Side-chain changes in a minibinder against an Ornithinimicrobium N-acetyltransferase

Target sequence: MSEVTVVNNPTESRFEAQVDGLMVGRVDYVTSGSTIDLQHTVVEPGHEGEGIAATMARQVLERLQVDKPRLTVIPTCPYIKRFLSKNPEFQALTDPEDPSLAAE

Starting binder, 77 residues: NLAGLPEESPAYFAELLDKAMDIAVDHGFGESSLGEFHDPAEALERFRNASPEERRERVREIRAIIERMKARVAARQ

Predicted structure:
């Protein structure tokens, strides 16, 4: 029931999941050229078992589907890799040549 | 399927890792909930190189993680 808001923190190179202004999770990344490498998906200890990692992963990937300029996702994080395998609507993000997502 | 696999085998352990990751993804458990098993490829490599006693310990640990996650999911209902 908690509403999770995902914000980008480019200074720390991570997406932050927040509930009522408190960080409850993060997705760490590295950008290079036109790619974003998603490396870790972490939930704060007091919030494990609340579904936050799935909500956060979904919101991050949904944001990346529409953000400009488009970045190609590299799913180094094992959580994101498995999430993509189970949620095929996001798989185009990993293909830089996929015409279903608008280029710049 | 786990049925029929020796519990010290890498194939058995790989199925447990796969199950743990599926539960984690389906129910939103992050990297911390899986501990050292959060990267299945690395965990499997360490298992292949482990003694029989270490293998049994790793199987017990991943089973406990799976049961803990399942209990947390059940408690949300």
């Amino acid at each position: 029931m908690s509403e999770v808001t995902v914000v980008n923190n480019p200074t720390e190179s991570r997406f932050e999941a927040q509930v009522d202004g408190l960080m409850v999770g993060r997705v760490d990344y590295v950008t290079s050229g036109s790619t974003i490498d998603l490396q870790h998906t972490v939930v704060e200890p007091g919030h494990e078992g609340e579904g936050i990692a799935a909500t956060m992963a979904r919101q991050v990937l949904e944001r990346l589907q529409v953000d400009k300029p488009r970045l190609t996702v590299i799913p180094t994080c094992p959580y994101i890799k498995r999430f993509l395998s189970k949620n095929p609507e996001f798989q185009a993000l990993t293909d830089p040549e996929d015409p279903s997502l608008a280029a710049e | 399927n786990l049925a029929g696999l020796p519990e010290e085998s890498p194939a058995y352990f790989a199925e447990l890792l796969d199950k743990a990751m599926d539960i984690a993804v389906d129910h939103g458990f992050g990297e911390s909930s899986l501990g050292e098993f959060h990267d299945p490829a690395e965990a499997l490599e360490r298992f292949r190189n482990a003694s029989p006693e270490e293998r049994r310990e790793r199987v017990r640990e991943i089973r406990a993680i799976i049961e803990r996650m399942k209990a947390r999911v059940a408690a949300r209902q």

The site on the N-acetyltransferase includes a strand (H40 to V43), the following loop (P45 and E48 to G51), the helical residues I52 to A54, and a helical face bearing P78, Y79, R82, F83 and K86. Binder helix 1 lies against that face, the loop after it runs along the strand, and helix 3 reaches target E48 and G49.

All structures and effects on binding described here come from computation, not experiment. Each variant is built on and compared with the template, meaning the best design so far.

(1) Variant P40L behaves in the model as a severely compromised binder. In the template, binder P40 in helix 2 rests against target P78, whereas the leucine variant has no reliably predicted pose. Proline's compact ring and constrained backbone may both help this contact. The template is kept.

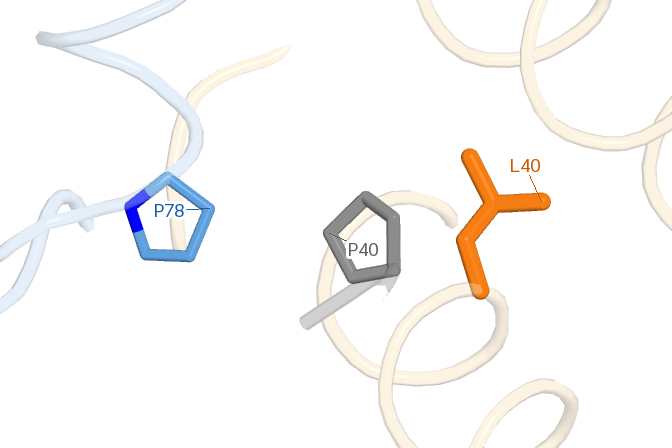
P40L near target P78, with the variant laid onto the earlier design's pose, the old side chain gray, the new one orange and target residues blue. In every panel, a dashed line is a polar contact in that particular model; the discussion ignores those that don't recur across predictions.

(2) F29I is predicted to weaken binding to the target greatly. Binder F29, in the loop after helix 1, lies against target G49. With isoleucine, the binder cannot be placed with confidence. Glycine leaves the target backbone exposed, and a flat ring probably covers it better than a branched chain does. F29 stays.

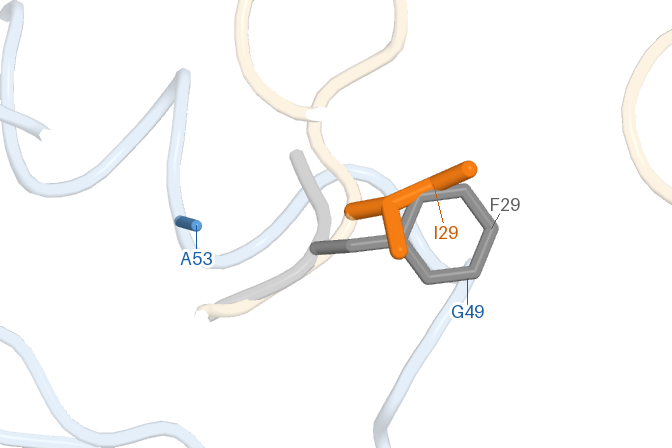
F29I with target G49 and A53.

(3) Status of R72I: predicted affinity improved over the template. In binder helix 3, R72 hydrogen-bonds to the backbone of target E48, while I72 packs against that residue instead. Binder R68 gains a salt bridge to E48, and binder D22 gains packing against target K86. Isoleucine may provide a firmer nonpolar surface beside E48 while leaving room for R68 to pair with the charge. The R72I variant becomes the template.

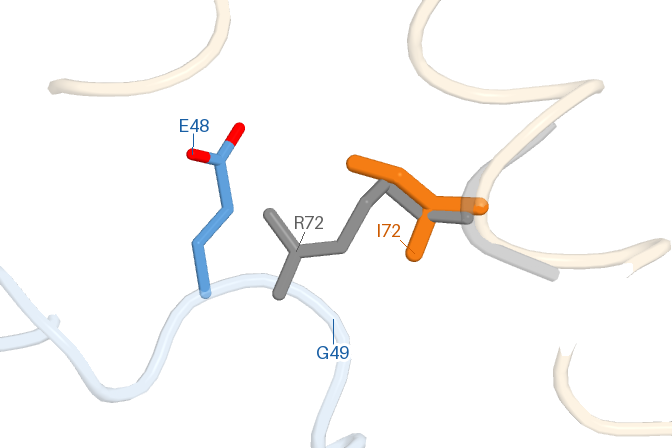
R72I with target E48 and G49.

(4) Variant D18S is modelled as a binder roughly equivalent to the template. In helix 1, binder D18 forms a salt bridge with target R82 and also hydrogen-bonds to it through the backbone. Serine keeps the backbone bond and replaces the salt bridge with a side-chain hydrogen bond. The charge appears dispensable, perhaps because binder D22 also pairs with R82. With no clear gain, the change is not adopted.

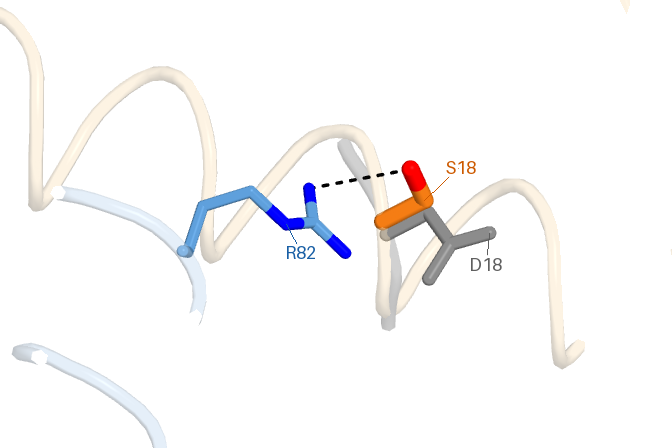
D18S with target R82.

(5) P40I is expected to weaken binding to the target sharply. The helix 2 proline's contact with target P78 disappears, and isoleucine only grazes target R82. New contacts from binder S32 to target E48 and from binder I72 to target G49 do not compensate. Together with P40L, this suggests that the position depends on proline's shape or backbone constraint rather than on hydrophobicity alone. P40 stays.

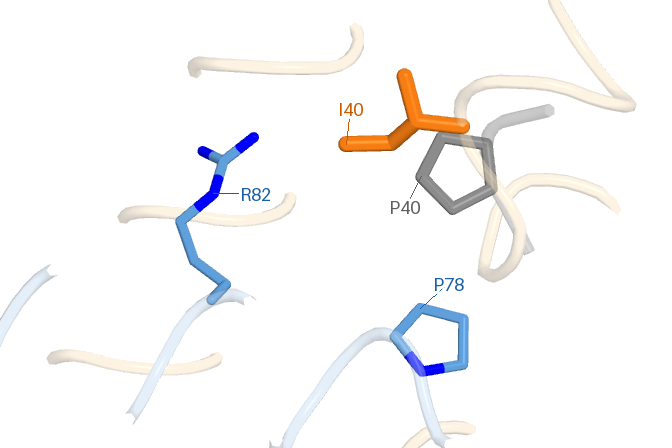
P40I with target P78 and R82.

(6) Status of V25I: computed affinity greatly diminished versus the template. Binder V25, in helix 1, sits among target Y79, R82, F83 and K86, and its backbone hydrogen-bonds to Y79. Isoleucine touches the same residues but loses the hydrogen bond. The added carbon may prevent the helix from seating closely. Valine is retained.

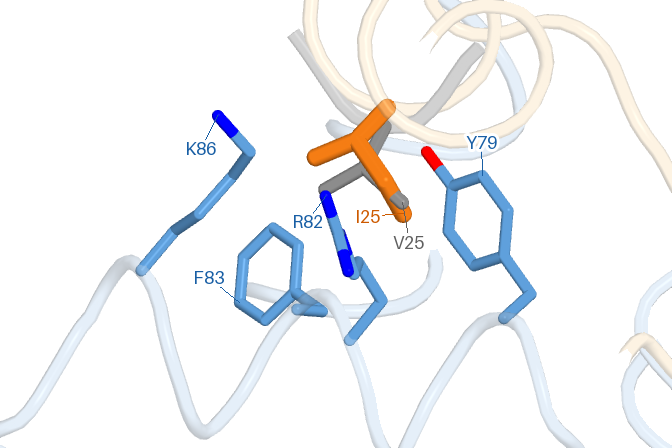
V25I with target Y79, R82, F83 and K86.

(7) Variant S33Y is predicted to be a compromised binder. In the binder loop, S33 hydrogen-bonds to target E48, whereas tyrosine only packs against it. E48 also loses its contact with binder F29 and its salt bridge with binder R68, and binder P40 leaves target P78. Backbone hydrogen bonds appear from binder A24 to target Y79 and from binder G30 to E48, and binder I72 reaches target G49. The bulky ring seems to rearrange the interface at a net cost, so S33 stays.

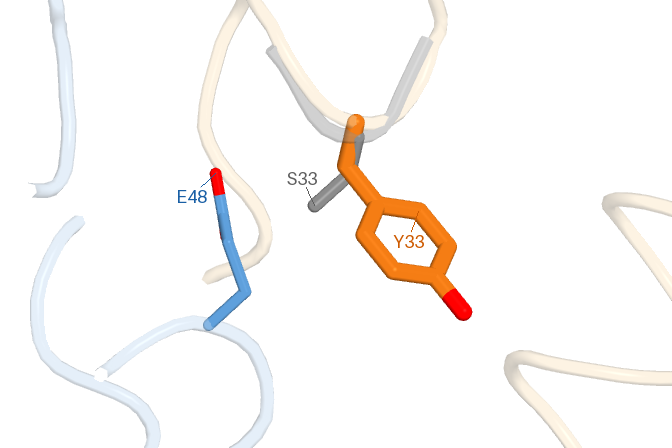
S33Y with target E48.

(8) E31Q strongly weakens modelled binding to the target. Binder E31 lies in the loop beside the target strand, packing against and hydrogen-bonding to H40 while also bonding to the backbone of T41. Glutamine preserves the packing and the T41 bonds but loses the hydrogen bond to H40. Because the two side chains are nearly the same size, the result points to the carboxylate, a stronger hydrogen-bond acceptor than an amide. The change is dropped.

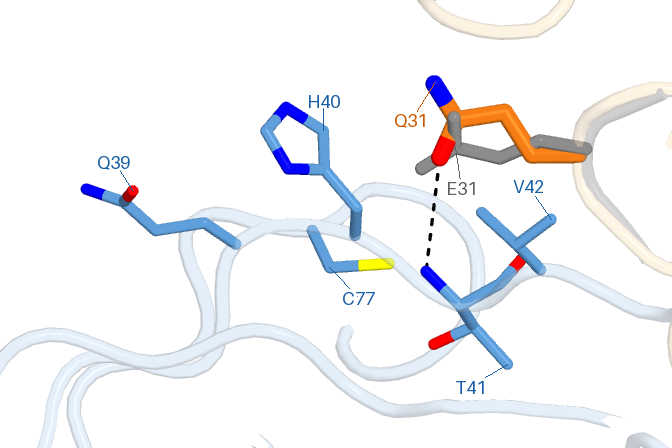
E31Q with target Q39, H40, T41, V42 and C77.

(9) Status of E31L: expected affinity far below that of the template. Leucine has no polar group to reproduce the glutamate's side-chain bonds to target H40 and T41, and the model finds no dependable binding arrangement. Nonpolar bulk appears to be a poor substitute at this loop position. The template is unchanged.

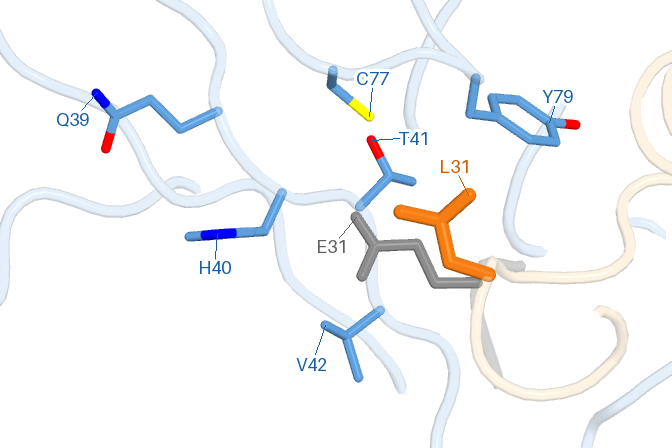
E31L with target Q39, H40, T41, V42, C77 and Y79.

(10) Variant D26A behaves computationally as a poorer binder. In helix 1, binder D26 forms a salt bridge with target K86, but alanine makes no persistent contact with the target. Binder D22 and V25 also stop packing against K86. The aspartate may therefore hold this flexible lysine where its neighbors can reach it. D26 is kept.

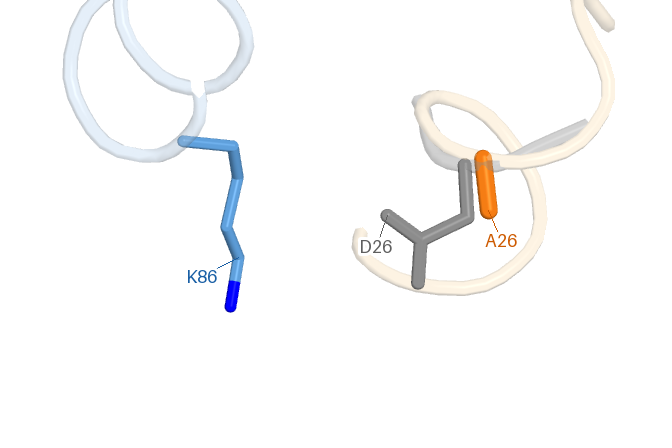
D26A with target K86.

(11) E31D is predicted to weaken binding to the target. Aspartate keeps the binder loop's hydrogen bonds to target T41 and packs against that residue, but loses all contact with target H40. The predicted penalty is smaller than for glutamine or leucine. This suggests that the negative charge helps in itself, while glutamate's length is needed to reach H40. E31 stays.

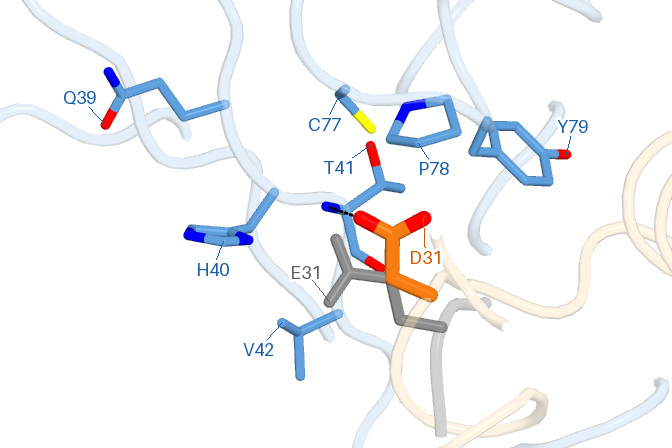
E31D with target Q39, H40, T41, V42, C77, P78 and Y79.

(12) Status of E31K: modelled affinity severely diminished versus the template. Lysine puts a positive hydrogen-bond donor where the binder's glutamate engages target H40 and T41, and the resulting pose is too uncertain to interpret. The outcome agrees with the preference for an acid inferred from the other changes here. Lysine is not carried forward.

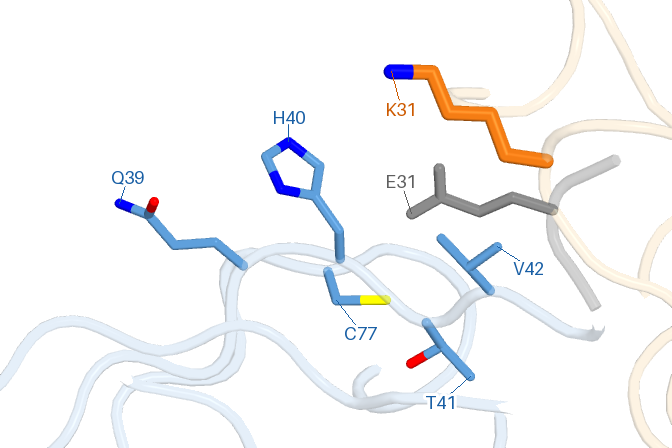
E31K with target Q39, H40, T41, V42 and C77.

(13) Variant D22Y is computed to be a heavily compromised binder. From helix 1, binder D22 forms salt bridges with target R82 and K86. Tyrosine packs against both and gains a backbone hydrogen bond with K86, but cannot pair with their charges. The separate salt bridge between binder R68 and target E48 is also lost. This basic patch seems to favor an acid over aromatic packing, and D22 is retained.

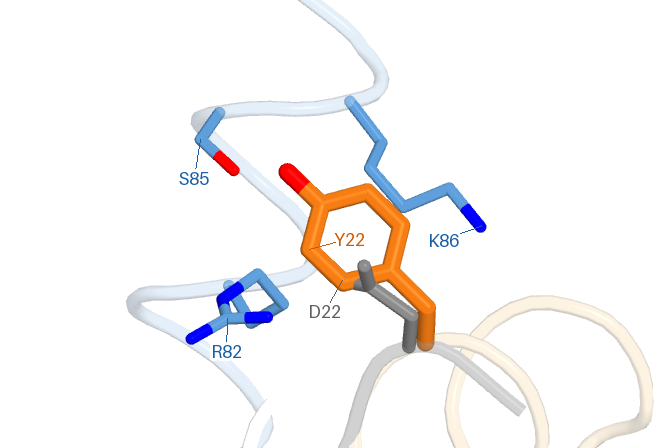
D22Y with target R82, S85 and K86.

(14) D26Q is expected to weaken binding to the target greatly. Neutral glutamine gives up the helix 1 salt bridge to target K86 and finds no lasting replacement contact. As with alanine, binder D22 and V25 lose their packing against K86. Both variants point to the importance of the charge, although the contacts do not explain why glutamine costs more. D26 stays.

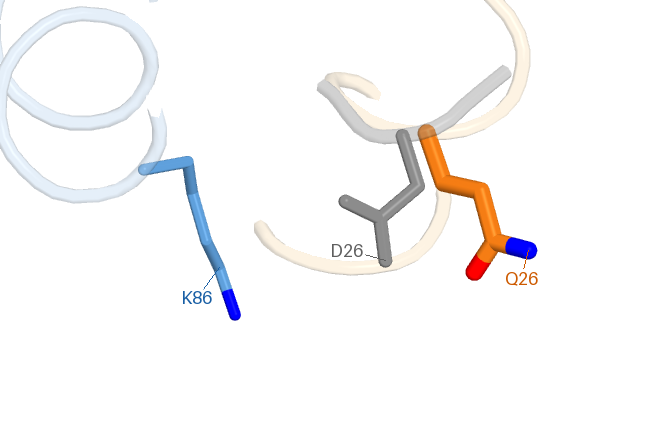
D26Q with target K86.

(15) Status of V25L: predicted affinity much diminished versus the template. Leucine still packs against target Y79, R82, F83 and K86, but, like isoleucine, it loses the backbone hydrogen bond to Y79. K86 also loses its packing with binder D22 and its salt bridge with binder D26. Both larger side chains thus appear to crowd a space that fits valine. The template is kept.

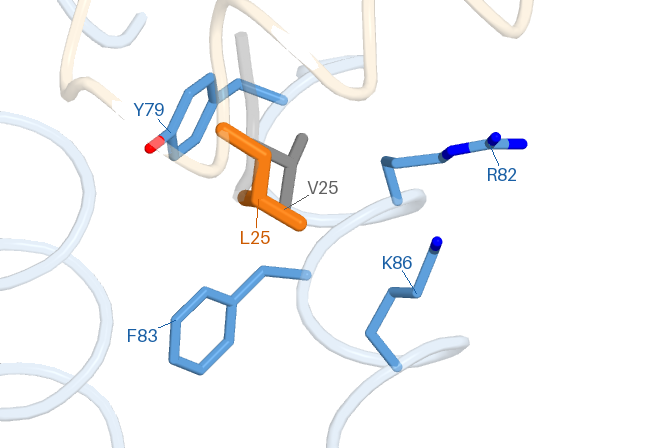
V25L with target Y79, R82, F83 and K86.

(16) Variant S32L behaves in the model as an improved binder. In the binder loop, S32 hydrogen-bonds to the backbone of target V43. Leucine exchanges that bond for packing against target V42 and P45. Covering these nonpolar side chains is probably worth more than a hydrogen bond that water could also supply. S32L is carried forward.

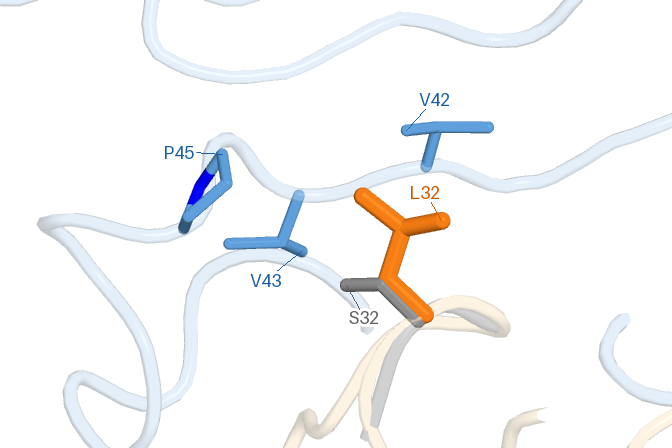
S32L with target V42, V43 and P45.

The best design overall is S32L+R72I. Its predicted binding is far better than that of the starting binder, and its interface is modelled with confidence.

Final sequence: NLAGLPEESPAYFAELLDKAMDIAVDHGFGELSLGEFHDPAEALERFRNASPEERRERVREIRAIIERMKAIVAARQ

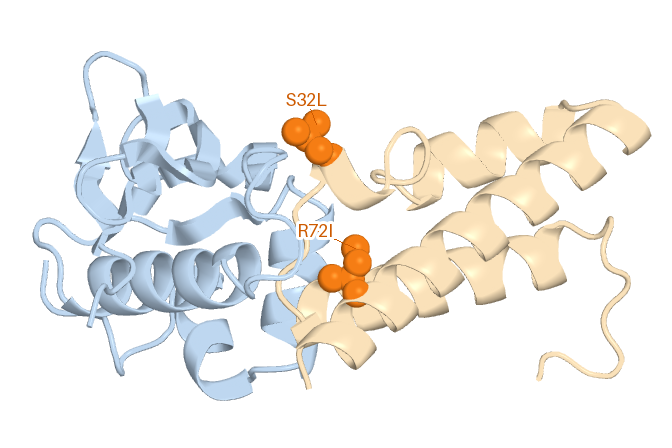
The final complex, with the target pale blue, the binder pale orange and the side chains changed from the start shown as orange spheres.

Against the target's helical face, the predictions favor acids at binder positions 22 and 26, paired with the basic patch of R82 and K86, and a small valine at 25 beside Y79 and F83. Proline is preferred at binder position 40, against target P78, while position 18 accepts either aspartate or serine.

Along the target strand and loop, they favor glutamate at binder position 31 for H40 and T41, leucine at 32 for V42 and P45, and phenylalanine at 29 over G49. Target E48 is best met by a small hydrogen-bonding serine at 33 and a nonpolar isoleucine at 72, with binder R68 supplying the opposite charge. The predictions disfavor removing the acids at 22, 26 or 31, shortening the one at 31, adding bulk at 25 or 33, and replacing the rings at 29 or 40 with branched aliphatic chains.